Mutating an antibody Fv against a D-alanyl carrier protein

The target is the D-alanyl carrier protein of Latilactobacillus sakei subsp. sakei: MDVENTVVEILADLTGNDDIKDDMDMDLFETGTLDSMATVQLLLELQGQLDIDVPVSEFDRNEWATPNKIIAKAKELQ

The starting Fv, numbered sequentially along each chain: VH: EVQLVESGGGLVKPGGSLKLSCAASGFTINSHSMSWVRQSPEKRLEWVATIRRGVDVTYYPDSVKGRFTISRDNAKNTLYLQMSSLRSDDTAIYYCTRRQQGAYAWAYWGQGTILTVSS VL: DIVVTQSPKFMSTSAGDRVSITCKARQDILAFLNWYQQKPGQSPKLLIYRASDRYTGVPDRFTGSGSGTDFTLTISSVQSEDVADYFCQQMLGLTATFGAGTKLELK

Co-folded model of the target and the binder:
Amino acid sequence: MDVENTVVEILADLTGNDDIKDDMDMDLFETGTLDSMATVQLLLELQGQLDIDVPVSEFDRNEWATPNKIIAKAKELQ
Amino acid sequence: EVQLVESGGGLVKPGGSLKLSCAASGFTINSHSMSWVRQSPEKRLEWVATIRRGVDVTYYPDSVKGRFTISRDNAKNTLYLQMSSLRSDDTAIYYCTRRQQGAYAWAYWGQGTILTVSS
Amino acid sequence: DIVVTQSPKFMSTSAGDRVSITCKARQDILAFLNWYQQKPGQSPKLLIYRASDRYTGVPDRFTGSGSGTDFTLTISSVQSEDVADYFCQQMLGLTATFGAGTKLELK
């Protein structure tokens, strides 16, 4: 499974933004691109697609703020 | 204009197999999460398969897991549902659906194709 | 599977009446609840997503409300074209389940 492609496709689906690849360092929370519903869904999709288990209670916006940070965290937790 | 056209339904005996097709037009099938939803003669709706956009990740409910396989052919812009070990309670109208990005809902539905599983 | 229980099963009303259909989830599903309308001989049509957002082209007489476990679809003034079956559907995470449906008829 290509972690980078998988994360990009999850984020595109959740946000409706097909152009996530154009700014992999965009802050998804400060821009309002991810909200609380999308965050819950993100963690569930990471579990389902990449077998990564992050409880919502352990979620840290600073560590998960950008597509690149999410990819780095996902690779670390595999 | 987004269109979804299902085909391949028919009459099958219990234990049989059948493959449904859904021809998509007006969009690229690999750019959206696609699903199959069925409706029983009693009008109950049941989701039966999903394939996620841009990846070959699939999901199924326990009722069909191991018997149904969703797939797509990007060159033909077509979604498939391969069904095996069919039972009488698989009798339904089968709809092809497309997920609306950001909405967590199925905004596009085909007209459906009918599967009847009977002795 | 997250079970959703829809009520009532049948509803007979008069044109212009206000009606409400409820959907109760067995567990907290946040706002991951949708409502669909299905007219006789047609495919389901999305009405409401994210518990309360009207889909494109849906008249404002259709209002979704609720979060968590208790959700309501309200039709503020029923029209003859609203005769249909209505379904709620949860889509939290990786799976989806539908309510059993509500048949709305006019007297």
């Amino acid at each position: 499974m290509d972690v980078e492609n998988t994360v990009v496709e999850i984020l595109a689906d959740l946000t409706g933004n097909d152009d996530i690849k154009d700014d992999m360092d965009m802050d998804l929370f400060e821009t309002g691109t991810l909200d609380s519903m999308a965050t819950v869904q993100l963690l569930l999709e990471l579990q389902g697609q990449l077998d990564i288990d992050v409880p919502v209670s352990e979620f840290d916006r600073n560590e998960w703020a950008t597509p690149n940070k999410i990819i780095a965290k996902a690779k670390e937790l595999q | 204009e987004v269109q979804l056209v299902e085909s391949g339904g028919g009459l099958v005996k219990p234990g049989g197999s059948l493959k449904l097709s859904c021809a998509a037009s007006g969009f690229t099938i690999n750019s959206h999460s696609m699903s199959w939803v069925r409706q029983s003669p009693e009008k109950r709706l049941e989701w039966v398969a999903t394939i996620r956009r841009g990846v070959d990740v699939t999901y199924y409910p326990d009722s069909v897991k191991g018997r149904f396989t969703i797939s797509r052919d990007n060159a033909k812009n077509t979604l498939y549902l391969q069904m095996s070990s069919l039972r009488s309670d698989d009798t339904a109208i089968y709809y092809c659906t497309r997920r609306q990005q950001g909405a967590y809902a199925w905004a596009y539905w085909g007209q459906g194709t009918i599967l009847t599983v009977s002795s | 599977d997250i079970v959703v229980t829809q009520s009532p099963k049948f509803m007979s009303t008069s044109a212009g009446d206000r009606v409400s259909i409820t959907c109760k989830a067995r567990q907290d599903i946040l706002a991951f609840l949708n409502w669909y309308q299905q007219k006789p001989g047609q495919s389901p049509k999305l009405l409401i997503y994210r518990a309360s957002d009207r889909y494109t082209g849906v008249p404002d007489r259709f209002t979704g409300s609720g979060s968590g476990t208790d959700f309501t679809l309200t039709i503020s003034s029923v029209q003859s074209e609203d005769v249909a079956d209505y379904f709620c559907q949860q889509m939290l995470g990786l799976t989806a389940t539908f309510g059993a449906g509500t048949k709305l008829e006019l007297k």

Every structure and binding outcome here comes from computer prediction, and none has been measured.

1. Problem: What does heavy p.Ser33Arg/p.Gly54Lys do to the starting template? Solution: It ranks far worse. The original residues only graze the target, Ser33 at Asp13 and Gly54 at Asn5 and Glu9. The mutant has no reliable pose, perhaps because long side chains do not fit here, however acidic the neighbors.

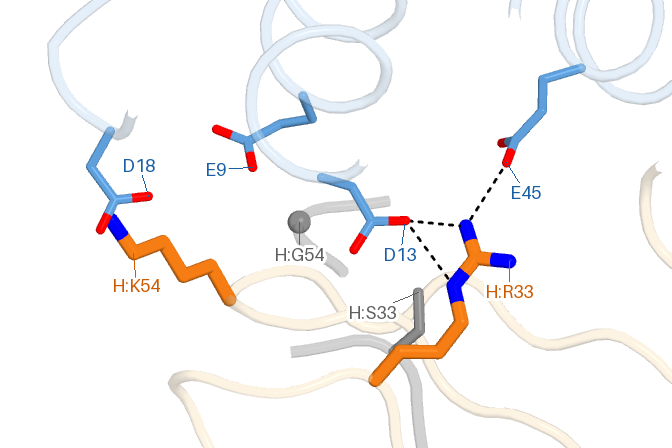
Heavy p.Ser33Arg/p.Gly54Lys near target Glu9, Asp13, Asp18 and Glu45, with old side chains gray, new ones orange and target residues blue. Throughout, dashed lines are the polar contacts of just the one model drawn; the discussion ignores those that don't recur across predictions.

2. Problem: How does heavy p.Arg53Lys/p.Val57Thr/p.Arg99Ile with light p.Arg50Gly fare? Solution: Computed binding drops sharply. In the template, heavy Arg53 forms salt bridges with target Glu9 and Asp18, heavy Arg99 with Asp13, and light Arg50 with Asp35. Disturbing all three plausibly explains why no convincing complex emerges.

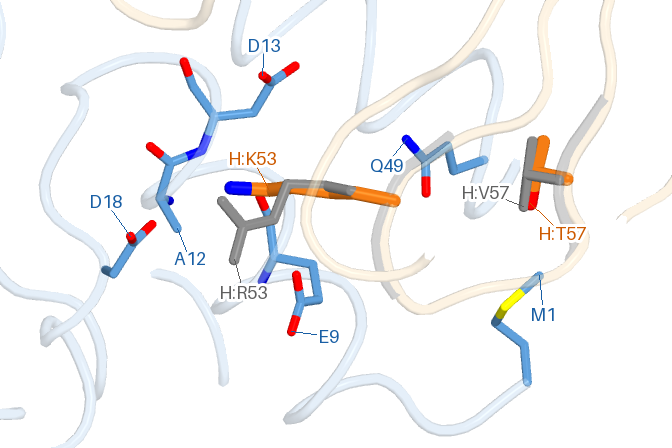
Heavy p.Arg53Lys/p.Val57Thr, overlaid on the template pose, near target Glu9, Asp18 and Gln49.

3. Problem: What about heavy p.Arg52Gln/p.Arg53Ile/p.Gln101Leu with light p.Leu94Tyr? Solution: This is predicted to be strongly deleterious. Heavy Arg52 pairs with target Glu45, while heavy Arg53 and Gln101 both hold Asp18. Their replacements offer these acids no positive charge, and the placement becomes uncertain.

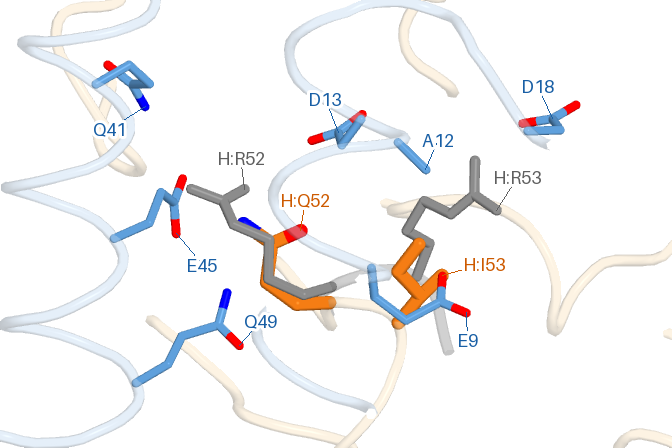
Heavy p.Arg52Gln/p.Arg53Ile, overlaid on the template pose, near target Glu9, Asp18 and Glu45.

4. Problem: Do the aromatics of heavy p.Arg53Tyr/p.Tyr59Trp and light p.Leu94Phe suit the target? Solution: The mutant ranks much worse, without a dependable pose. Tyrosine cannot reproduce heavy Arg53's salt bridges, though the bulkier rings introduced near target Glu45 may also contribute.

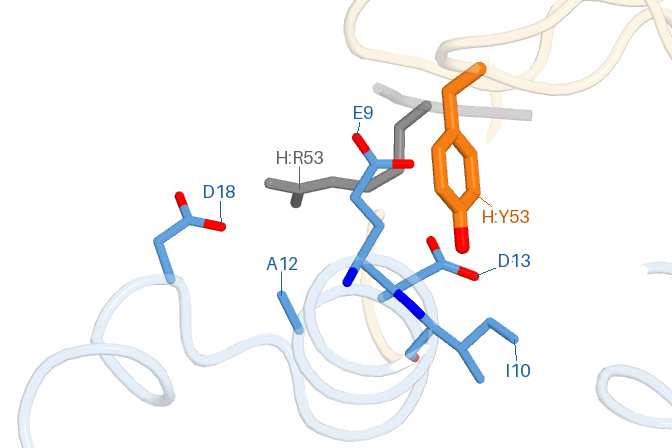
Heavy p.Arg53Tyr near target Glu9, Asp13 and Asp18.

5. Problem: What follows from heavy p.Arg52Met/p.Val57Asn/p.Gln101Asn with light p.Met91Ile? Solution: Computed binding goes up, making this the template. Heavy Met52 trades the salt bridge with target Glu45 for packing on Gln49, to which heavy Asn57 hydrogen-bonds. Heavy Tyr104 now bonds to Glu45. These gains seem to outweigh heavy Asn101's lost bond to Asp18, while light Ile91, like its predecessor, only brushes Gln41.

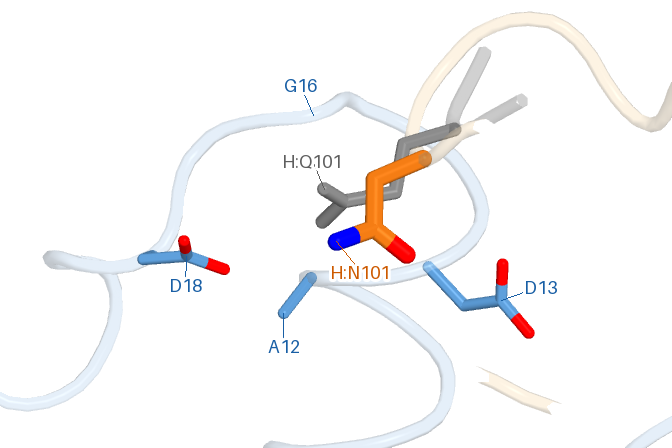
Heavy p.Gln101Asn near target Gly16 and Asp18.

6. Problem: How does heavy p.Gly54Asp/p.Arg99Lys/p.Asn101Ile/p.Gly102Ser compare? Solution: It ranks far worse. Heavy Asp54 brings a negative charge close to target Glu9, which should repel it. Although heavy Ile101 packs on target Asp13, that residue loses both its salt bridge from position 99 and its backbone hydrogen bond from 102.

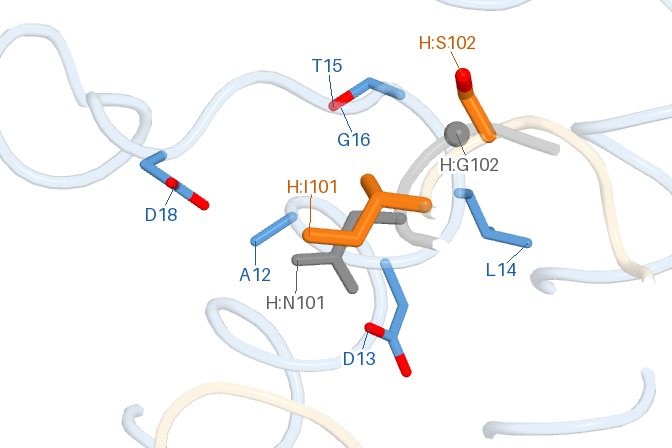
Heavy p.Asn101Ile/p.Gly102Ser near target Asp13, Leu14 and Gly16.

7. Problem: What happens with heavy p.Met52Phe/p.Tyr104Phe? Solution: Computed binding falls steeply. Heavy Phe104 packs on target Gln41, Leu44 and Glu45 but lacks tyrosine's hydrogen bonds, and heavy Phe52 rests on Gly48 instead of Gln49. The binder shifts, and heavy Arg53 swaps its Asp18 salt bridge for one with Asp13. Either mutation could drive the move.

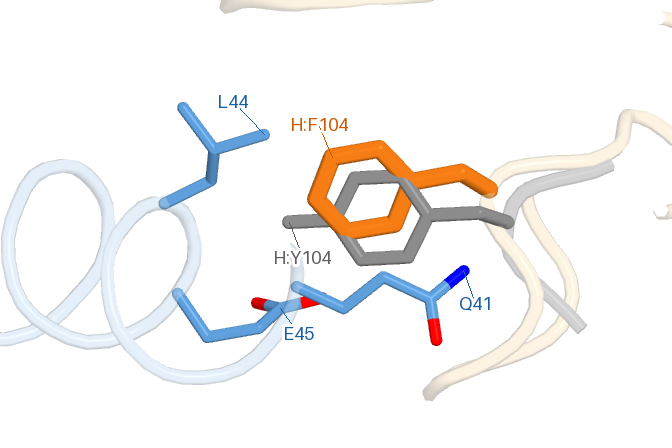
Heavy p.Tyr104Phe near target Gln41, Leu44 and Glu45, with the template overlaid on the new pose.

8. Problem: Where does heavy p.Tyr59Ser/p.Asn101Ile/p.Tyr104Thr land? Solution: It ranks worse. Heavy Ser59 gives up tyrosine's hold on target Gly48 and Gln49, and heavy Thr104 only skims Gln41. New packing by heavy Ile101 on target Gly16 apparently cannot compensate.

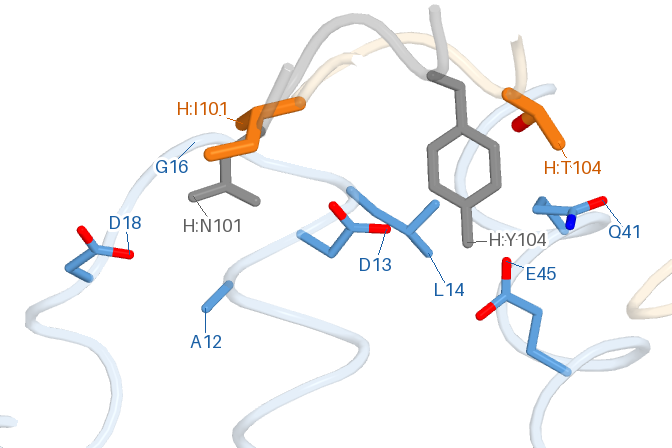
Heavy p.Asn101Ile/p.Tyr104Thr near target Gly16, Gln41 and Glu45.

9. Problem: What comes of heavy p.Arg53Leu/p.Tyr104Asp with light p.Ala31Thr/p.Leu94Tyr? Solution: The set is predicted to be severely deleterious. No trustworthy pose remains. Removing heavy Arg53's charge and adding an acid at 104, between target Asp13 and Glu45, are both plausible causes.

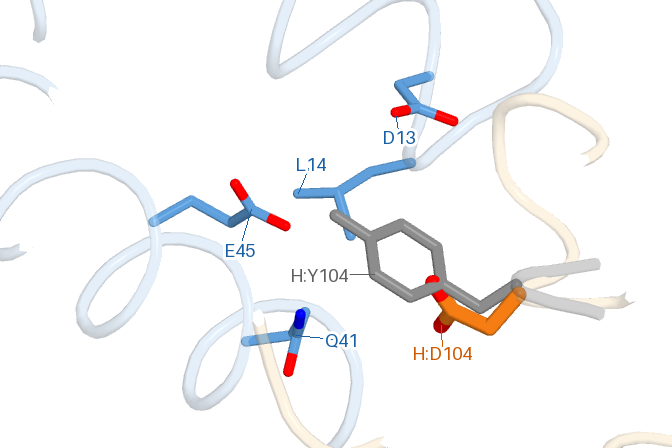
Heavy p.Tyr104Asp, overlaid on the template pose, near target Asp13, Gln41 and Glu45.

10. Problem: How about heavy p.Asn101Gly with light p.Leu94Phe? Solution: Computed binding goes down. Light Phe94 extends leucine's packing on target Glu45 and Gly48 to Leu44 and Gln49, while heavy position 101 stays marginal. Heavy Tyr104 exchanges its bond to Glu45 for one to the Leu14 backbone. These contacts do not clearly explain the decline.

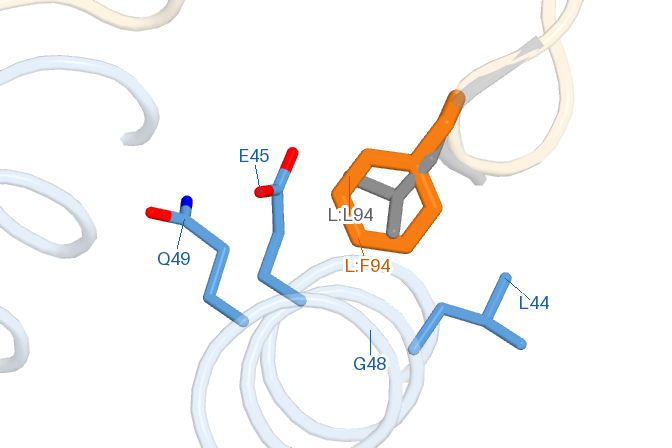
Light p.Leu94Phe near target Leu44, Glu45, Gly48 and Gln49.

11. Problem: What is the effect of light p.Ile91Gln/p.Leu94Asp? Solution: It is predicted to be neutral, and the template stays. Light Gln91 gains a backbone hydrogen bond to target Gln41, while light Asp94 replaces packing with a like charge beside Glu45. The two effects may cancel.

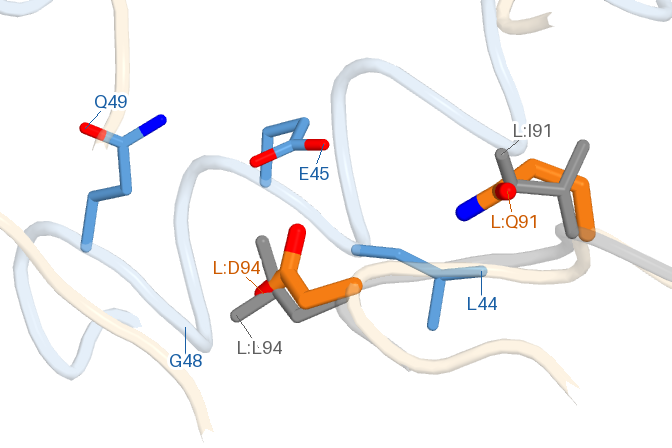
Light p.Ile91Gln/p.Leu94Asp near target Leu44, Glu45 and Gly48.

12. Problem: How does heavy p.Met52Val/p.Tyr59Arg with light p.Leu30Ile/p.Ile91Trp perform? Solution: It ranks worse. Heavy Val52 still packs on target Gln49, and light Trp91 bonds to Gln41 through its backbone. Heavy Arg59 gains a salt bridge with Glu45 but abandons Gly48 and Gln49, and light Ile30 loses Met37. The lost packing may matter more than the added charge.

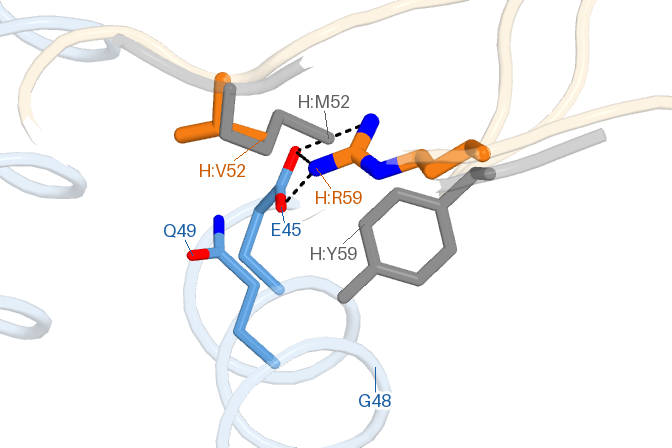
Heavy p.Met52Val/p.Tyr59Arg near target Glu45, Gly48 and Gln49.

13. Problem: What does heavy p.Ser33Leu/p.Gly54Ala with light p.Phe32Tyr/p.Arg50Met bring? Solution: The combination is predicted to be deleterious. Light Tyr32 packs on target Met37 and Gln41 as before, and heavy Ala54 shifts its backbone bond from Asn5 to Glu9. Likelier costs are light Met50's missing salt bridge to Asp35 and heavy Leu33's missing hydrogen bond to Asp13.

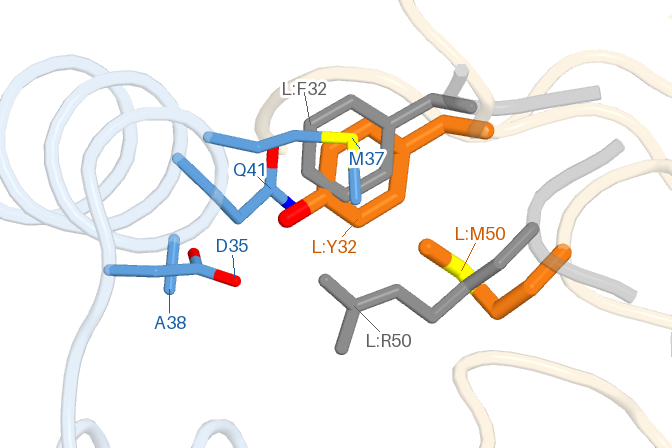
Light p.Phe32Tyr/p.Arg50Met near target Asp35, Met37 and Gln41.

14. Problem: What results from heavy p.Tyr104Val with light p.Phe32Trp? Solution: The pair is predicted to be beneficial and is carried forward. Light Trp32 keeps the packing on target Met37 and Gln41, adds Ala38, and hydrogen-bonds to the Met37 backbone, which phenylalanine's ring cannot do. Heavy Val104 makes little contact, so Tyr104's bonds appear dispensable in this setting. Heavy Met52 also picks up target Thr6, Glu9 and Ile10.

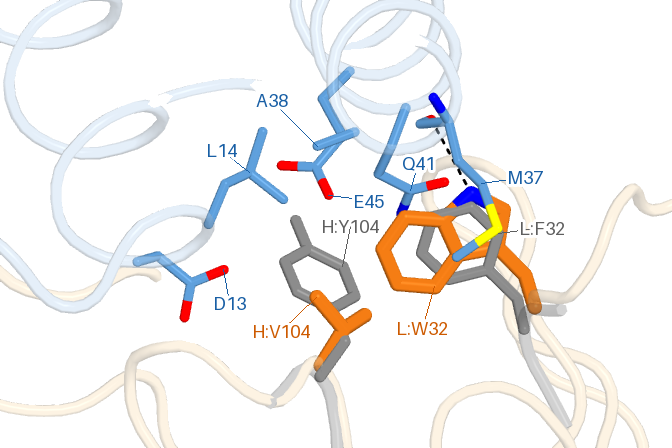
Light p.Phe32Trp and heavy p.Tyr104Val near target Met37, Ala38, Gln41 and Glu45.

15. Problem: Where does heavy p.Met52Val/p.Asn57Tyr/p.Gly102Tyr rank? Solution: It ranks better and becomes the template. Heavy Val52 retains only target Gln49, but heavy Tyr57, replacing bonds to Thr6 and Gln49, packs on Met1 and Gln49 and bonds to the Gly48 backbone. Heavy Tyr102 preserves the backbone bond to Asp13 while adding packing on Thr15. Both rings may help by covering more surface.

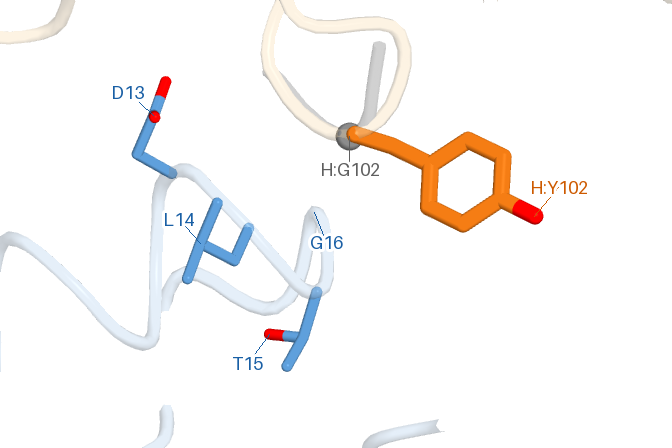
Heavy p.Gly102Tyr near target Asp13 and Thr15.

16. Problem: How does heavy p.Tyr57Thr/p.Tyr102Gly with light p.Trp32Phe/p.Gly93Ser turn out? Solution: Computed binding goes down sharply. The smaller heavy residues let go of target Met1, Gly48 and Thr15, and light Phe32 loses Ala38 and the Met37 backbone bond. Light Ser93 also drops glycine's backbone bond to Gln41. The cost is probably shared.

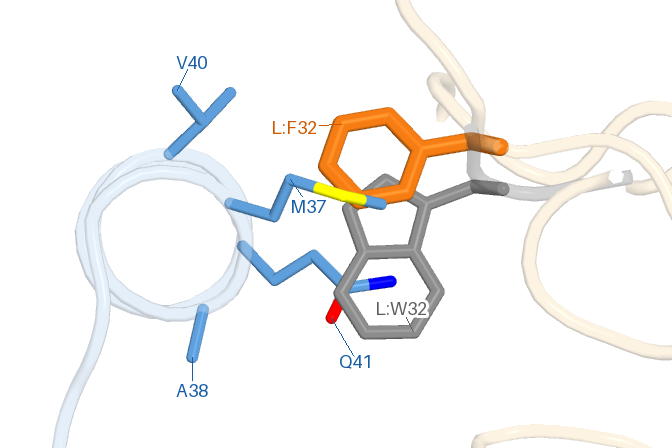
Light p.Trp32Phe near target Met37, Ala38 and Gln41.

17. Problem: What happens under heavy p.Arg53Asp/p.Tyr57Phe/p.Asn101Ile with light p.Gly93Ser? Solution: It ranks far worse, and its pose is unreliable. Heavy Asp53 would face target Glu9 and Asp18 with their own charge, and heavy Phe57 has no hydroxyl to offer the Gly48 backbone.

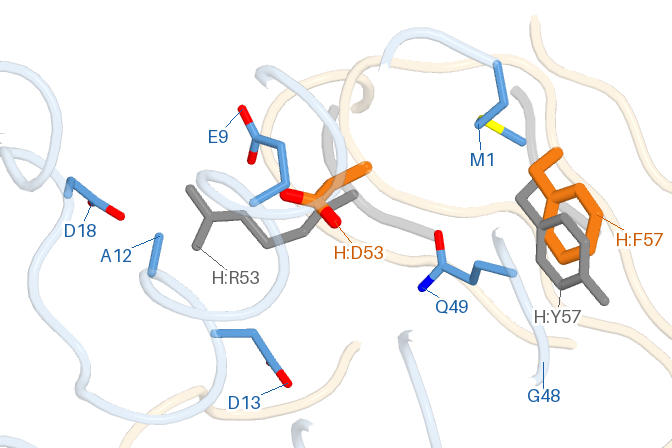
Heavy p.Arg53Asp/p.Tyr57Phe, overlaid on the template pose, near target Glu9, Asp18 and Gly48.

The best design is mutant 15, which ranks far better than the start and has a confidently predicted interface. It carries heavy p.Arg52Val/p.Val57Tyr/p.Gln101Asn/p.Gly102Tyr/p.Tyr104Val and light p.Phe32Trp/p.Met91Ile: VH: EVQLVESGGGLVKPGGSLKLSCAASGFTINSHSMSWVRQSPEKRLEWVATIVRGVDYTYYPDSVKGRFTISRDNAKNTLYLQMSSLRSDDTAIYYCTRRQNYAVAWAYWGQGTILTVSS VL: DIVVTQSPKFMSTSAGDRVSITCKARQDILAWLNWYQQKPGQSPKLLIYRASDRYTGVPDRFTGSGSGTDFTLTISSVQSEDVADYFCQQILGLTATFGAGTKLELK

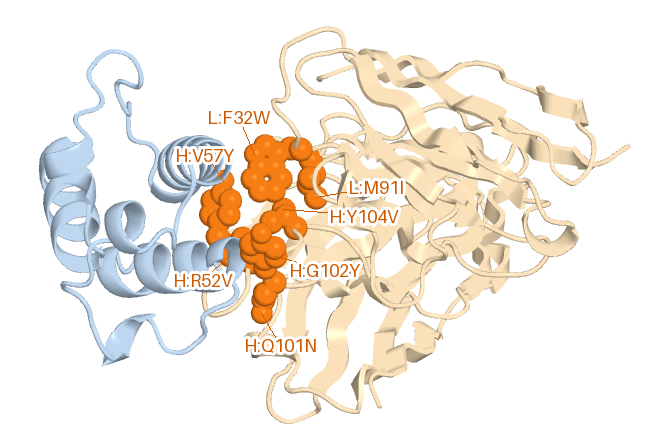
The final complex, with the target pale blue, the binder pale orange and side chains differing from the start as orange spheres.

The predictions favor arginines facing this target's acids: heavy Arg53 at Glu9 and Asp18, heavy Arg99 at Asp13 and Glu45, and light Arg50 at Asp35. Every mutant replacing Arg53 lacks a reliable pose, although no mutation here is tested alone.

Around those charges, they favor aromatics that both pack and hydrogen-bond: light Trp32 at target Met37, heavy Tyr57 at Gly48 and Gln49, and heavy Tyr102, whose backbone holds Asp13. Light Leu30, Ala31, Leu92 and Leu94 supply nonpolar packing along the target helix from Met37 to Gly48, and valine suffices at heavy 52 and 104.

The models argue against acids facing target Glu9 or Asp18, against enlarging heavy Ser33, Gly54 or light Gly93, and against aromatics at light 94. A new salt bridge or broader packing does not by itself ensure better predicted binding, especially when established contacts are lost along the way.